Engineer: The target is the E3 ubiquitin-protein ligase RNF181: MADYFSEMGWRELADELNSLNGEKLPPPASKASVEALIDEKITQDGHQCPVCLKDFLTGDVVKIMPCKHKFHPECLLPWLSKTNSCPLCRYELPTDDEDYEAWKKEKKRAKERETDIENLHNSMFS

The starting minibinder is: RAREIFERHKRNAPRASPRERMLIVMIHMEVNGVSRREAREFFRGMKEYVREVKERRAAAAHHN

Co-folded model of the target and the binder:
Amino acid sequence: MADYFSEMGWRELADELNSLNGEKLPPPASKASVEALIDEKITQDGHQCPVCLKDFLTGDVVKIMPCKHKFHPECLLPWLSKTNSCPLCRYELPTDDEDYEAWKKEKKRAKERETDIENLHNSMFS
Amino acid sequence: RAREIFERHKRNAPRASPRERMLIVMIHMEVNGVSRREAREFFRGMKEYVREVKERRAAAAHHN
């Protein structure tokens, strides 16, 4: 994977793409959160790994995210080594990055303050 | 080939950032054993796409 990415100029292209949207990848999921992911043995055809786009085969052991989306380990683990979210729905796992986790807490508290201000404003005009 | 894969992931995960999409496509190509020639063509097309988006965003910023 590293040689393949290096040969193609991945770092340069990723930097270019990041400049378009201004967002770096969030930090990787913590080792503990990755280890806690549930394994499931596939018993029924009809579903597909969203990363490799290959069908799950009966007998495959897959990883299940808390959002219930399923992935091959060989697809999900490299992804979670680079960021912390579900590749499909962006559900986030805990990280070991204290600054990132503190930022998430403050963002949630800011949203709660905004809601409280709206409620006060509404009751002033009732 | 690779472009079709990119567009399919774009449909499946419409909220993914461009960097997230690139990571998904790269993992996809590695896992599926996509040839180095085919991967080079994808990266060349992506560089062109990024250039076009930058030009559009630069034009929009000047309209401000």

Where do they meet?

Analyst: The binder's second helix lies across the target's Trp10, Val51 and Trp79. Its third covers the target's Met8 through Leu20, and its first reaches Gln48 and Leu53. All structures and outcomes here are computed, not measured.

Engineer: Does the first trial, Pro18→Ala/Glu38→Met/Ala39→Gly, improve affinity? Binder Pro18 touches target Asn21, Ala39 touches target Tyr4 and Met8, and Glu38 has no stable partner.

Analyst: Yes, predicted affinity improves greatly, making this the current lead. Ala18 meets target Leu17 and hydrogen-bonds through its backbone to Glu23. Met38 makes no lasting contact, and Gly39 grazes target Met8. Replacing proline frees a backbone NH, which may help, though no mutation is isolated.

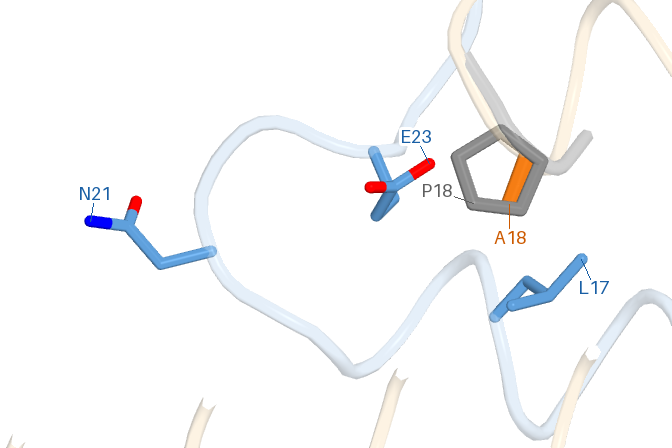
Pro18→Ala near target Leu17, Asn21 and Glu23, with the old side chain gray, the new orange and the target blue. The close-ups each come from a single predicted structure, whose polar contacts are dashed; only those that persist from model to model count as bonds in the text.

Engineer: Is Arg19→Leu/Met46→Phe/Arg57→Met worth pursuing? Arg19 hydrogen-bonds to target Asn18, Met46 touches target Trp10 and Leu13, and Arg57 salt-bridges to target Glu23.

Analyst: No, it's predicted to bind much worse. Leu19 touches more of the target, but the Asn18 bond and salt bridge disappear, and Phe46 loses Trp10. Extra hydrophobic contact apparently can't replace them.

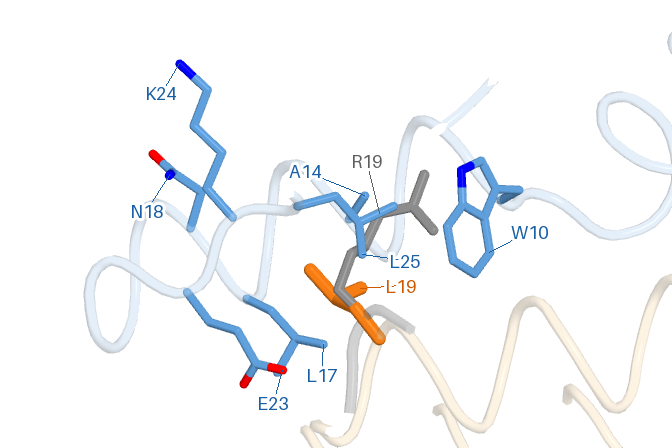
Arg19→Leu near target Leu17, Asn18 and Leu25.

Engineer: Could Arg8→Ala/Arg19→Tyr/Glu20→Asp boost binding? Arg8 bonds to target Gln48, Arg19 to Asn18, and Glu20 pairs with target Arg90.

Analyst: No, it's predicted to reduce binding sharply. Asp20 keeps the salt bridge, so the lost Gln48 and Asn18 hydrogen bonds are likelier causes.

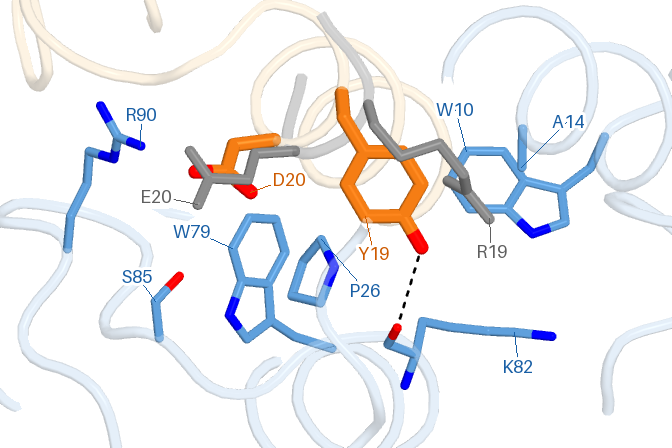
Arg19→Tyr/Glu20→Asp near target Ala14, Trp79 and Arg90.

Engineer: What should Arg19→Leu/Arg40→Glu/Arg57→Glu do? Arg40 skims target Met8, while the other arginines hold target Asn18 and Glu23.

Analyst: It's expected to weaken binding. Glu40 rests on Met8 and Glu57 bonds to target Asn21, but both arginine links go. Glu57 may also repel Glu23.

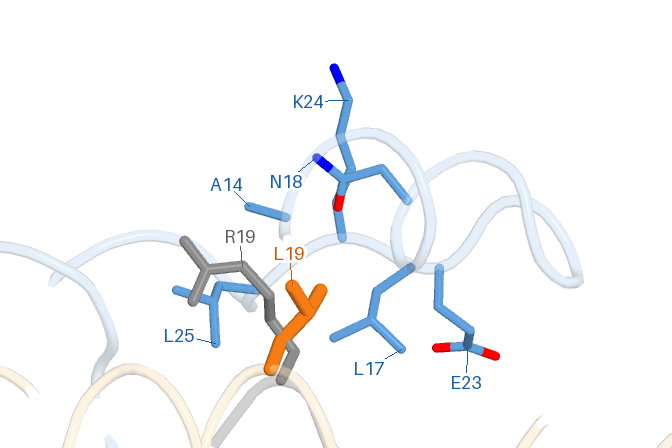
Arg19→Leu near target Asn18, Glu23 and Leu25.

Engineer: Would Gly33→Lys/Gly45→Leu hurt binding? Neither glycine has a lasting target contact.

Analyst: No, it's predicted to help, and it becomes the current lead. Neither new residue makes steady contact either, though binder Ala13 regains target Leu88 and binder Asn32 regains its bond to target Lys54. Leucine may stabilize the third helix better than glycine, but that is inference.

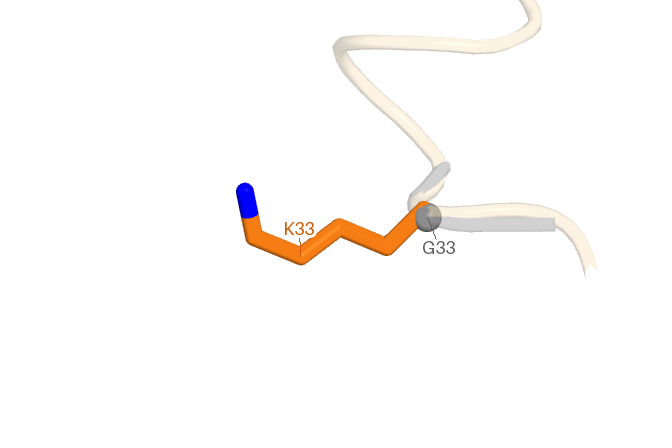
Gly33→Lys, with no target residue close enough to draw.

Engineer: Would Arg8→Tyr/Arg40→Lys/Phe43→Asp disrupt binding? Arg8 bonds to target Gln48, Arg40 touches target Met8, and Phe43 covers target Met8, Gly9, Trp10 and Leu13.

Analyst: Yes, predicted binding is severely disrupted, with no reliable docking. Putting a charge against Phe43's hydrophobic patch is a plausible cause.

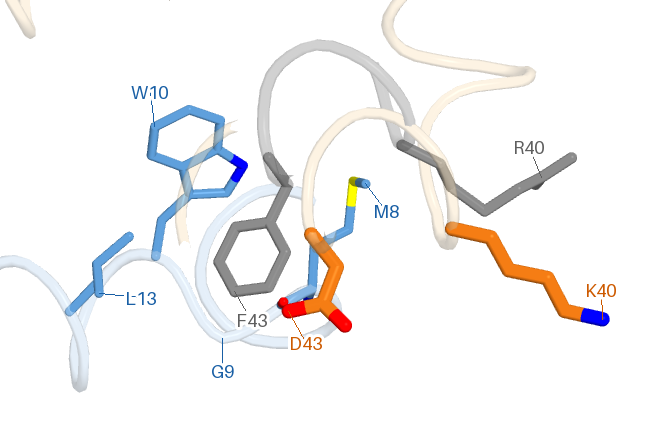
Phe43→Asp/Arg40→Lys overlaid on the lead's pose, near target Met8, Trp10 and Leu13.

Engineer: Does Arg19→Leu/His28→Tyr improve affinity? Arg19 bonds to target Asn18, and His28 to the backbone of target Val51.

Analyst: No, predicted affinity drops. Tyr28 still lies against target Cys52 and Leu53, but both hydrogen bonds vanish, which may explain it.

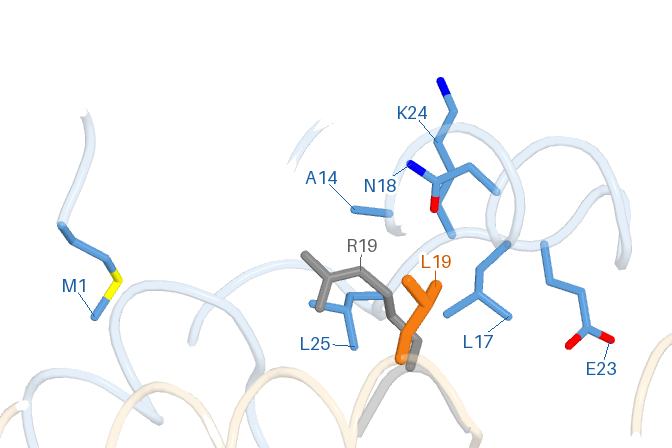
Arg19→Leu near target Leu17, Asn18 and Lys24.

Engineer: Is Ala13→Arg/Phe43→Lys/Lys47→Tyr worth pursuing? Ala13 touches target Leu88, while Phe43 and Lys47 share target Leu13.

Analyst: No, it's expected to bind far worse, and its placement is uncertain. With the aspartate variant, this suggests position 43 dislikes either charge, though other mutations accompany both.

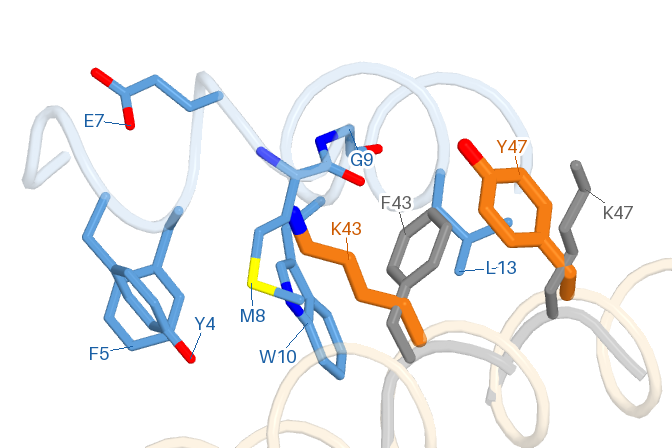
Phe43→Lys/Lys47→Tyr overlaid on the lead's pose, near target Met8, Trp10 and Leu13.

Engineer: Could Arg15→Phe/Arg19→Tyr/Lys47→Met boost binding? Arg15's backbone bonds to target Arg90, Arg19 holds target Leu17, Asn18, Glu23 and Leu25, and Lys47 touches target Leu13.

Analyst: No, computed binding falls steeply. Phe15 and Met47 preserve their contacts, but Tyr19 keeps only Leu25, making it the main suspect.

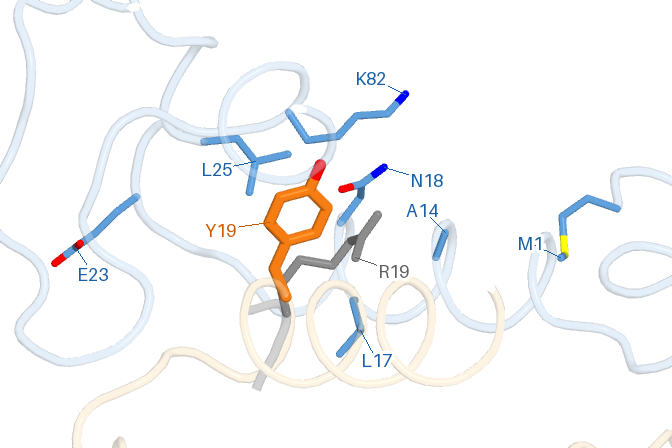
Arg19→Tyr near target Leu17, Asn18 and Leu25.

Engineer: What would you expect from Leu23→Ile/His28→Arg? Leu23 sits against target Trp79 and Lys82, and His28 bonds to target Val51.

Analyst: Much weaker binding is predicted, with no dependable pose. Isoleucine's branching or arginine's length might spoil the fit.

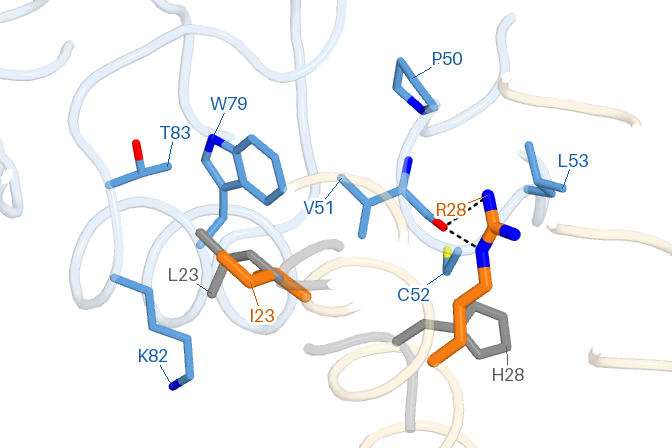
Leu23→Ile/His28→Arg near target Val51, Leu53 and Trp79.

Engineer: Would Ala18→Phe/Val50→Met hurt? Both binder residues touch target Leu17, and Val50 also meets Leu13.

Analyst: Yes, it's predicted to hurt badly. No convincing complex forms, perhaps because larger side chains crowd Leu17.

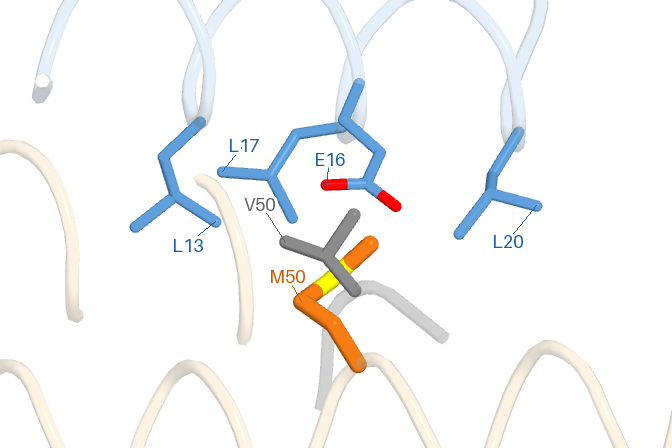
Val50→Met near target Leu13, Leu17 and Leu20.

Engineer: Would Leu23→Arg/Val50→Ile disrupt binding? Leu23 touches target Trp79 and Lys82, and Val50 target Leu13 and Leu17.

Analyst: Yes, modelled binding suffers heavily and the pose is unresolved. Arginine brings bulk and like charge beside Lys82, though Ile50 may contribute.

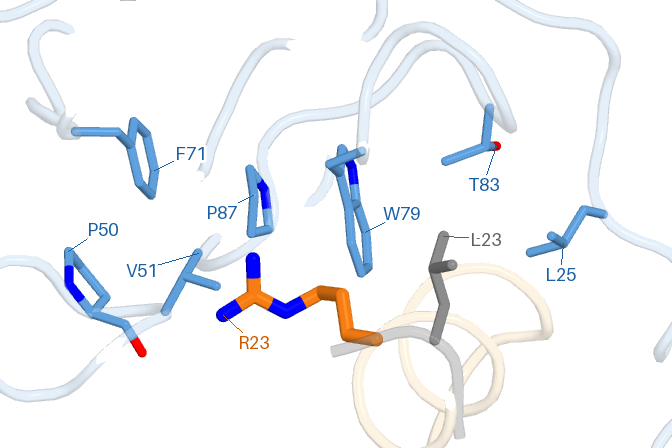
Leu23→Arg overlaid on the lead's pose, near target Val51, Trp79 and Thr83.

Engineer: Does Leu23→Phe/Gly39→Glu/Arg57→Leu improve affinity? Leu23 meets target Trp79 and Lys82, Gly39 brushes target Tyr4, Met8 and Trp10, and Arg57 holds target Leu20, Asn21 and Glu23.

Analyst: No, predicted affinity drops a long way. Phe23 keeps both partners and Glu39 bonds to Trp10, but Leu57 only grazes Leu20. Losing arginine's polar links may outweigh the new bond.

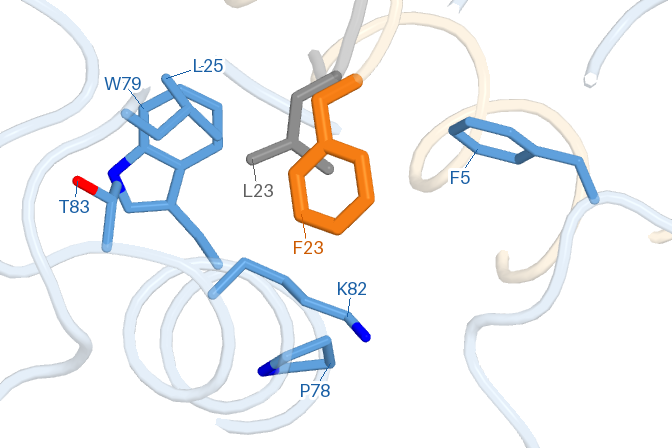
Leu23→Phe near target Pro78, Trp79 and Lys82.

Engineer: Is Val31→Leu/Phe43→Val worth pursuing? Val31 touches target Glu74 and Cys75, and Phe43 spans target Met8 through Leu13.

Analyst: No, it's predicted to bind much worse. Leu31 retains its contacts, while Val43 loses target Gly9 and Leu13. Being hydrophobic seems insufficient there without phenylalanine's reach.

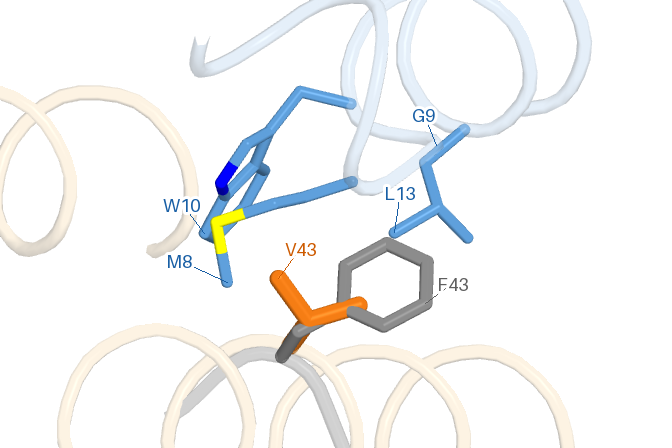
Phe43→Val near target Met8, Gly9, Trp10 and Leu13.

Engineer: Could Val25→Glu/Arg57→Gln boost binding? Val25 just reaches target Trp10, and Arg57 pairs with target Glu23.

Analyst: No, it's predicted to reduce binding greatly, leaving no trustworthy pose. Glutamine can't form that salt bridge, and Glu25 may put a charge in hydrophobic surroundings.

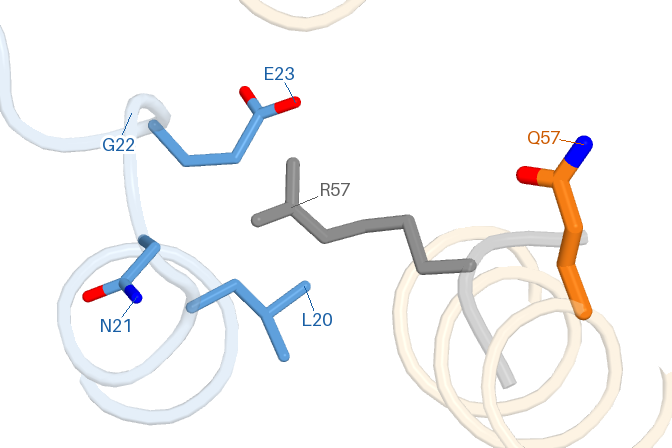
Arg57→Gln overlaid on the lead's pose, near target Leu20, Asn21 and Glu23.

Engineer: What should His9→Phe/Met46→Val/Val50→Tyr do? His9 bonds to target Val51's backbone, Met46 touches target Trp10 and Leu13, and Val50 target Leu13 and Leu17.

Analyst: It's expected to weaken binding drastically, with no credible docking. Phenylalanine can't make histidine's bond, and the other mutations may upset the fit around Leu13.

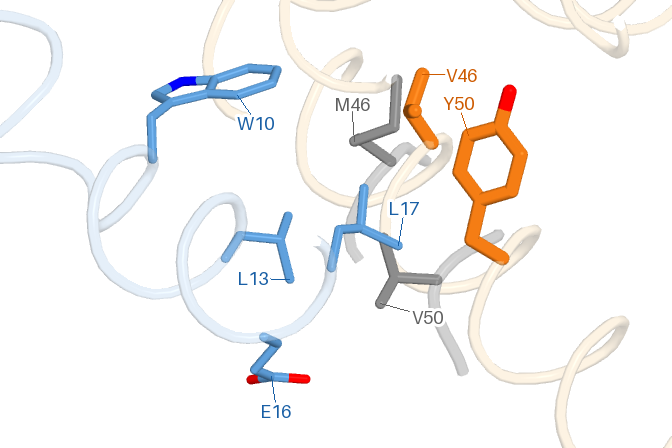
Val50→Tyr/Met46→Val overlaid on the lead's pose, near target Trp10, Leu13 and Leu17.

Engineer: Which design is best overall?

Analyst: The one carrying Pro18→Ala/Gly33→Lys/Glu38→Met/Ala39→Gly/Gly45→Leu, predicted to bind far better than the start, with a confidently modelled interface: RAREIFERHKRNAPRASARERMLIVMIHMEVNKVSRRMGREFFRLMKEYVREVKERRAAAAHHN

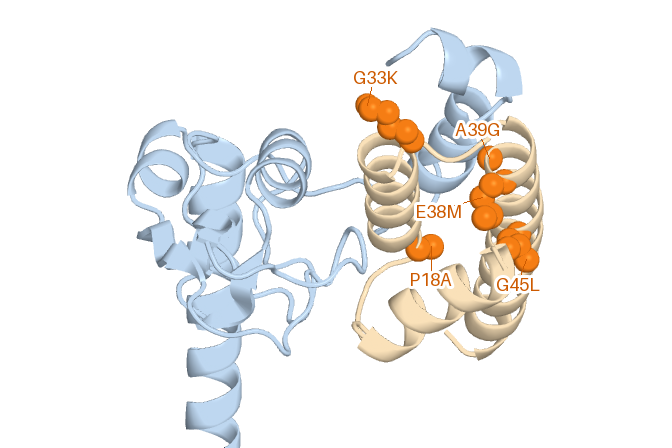
The final complex, with the target pale blue, the binder pale orange and the changed side chains as orange spheres.

Engineer: What does this target want from a binder?

Analyst: The predictions favor a closely fitted hydrophobic center. Binder Met22, Met26, Phe43, Met46 and Val50 cover the target's Trp10, Leu13 and Leu17 surface, while binder Leu23, Ile24 and Ile27 meet target Trp79. Around that, they favor polar anchors: binder Arg19 to target Asn18, Arg57 to Glu23, Glu20 to Arg90, Arg8 to Gln48, and His9 and His28 to Val51's backbone.

They also favor a small residue at binder position 18, and Lys33 with Leu45 outside the interface. They disfavor charge at 23 or 43, shrinking 43, enlarging 50, and trading polar anchors for hydrophobic bulk. Every trial combines mutations, so each single-position preference remains an inference.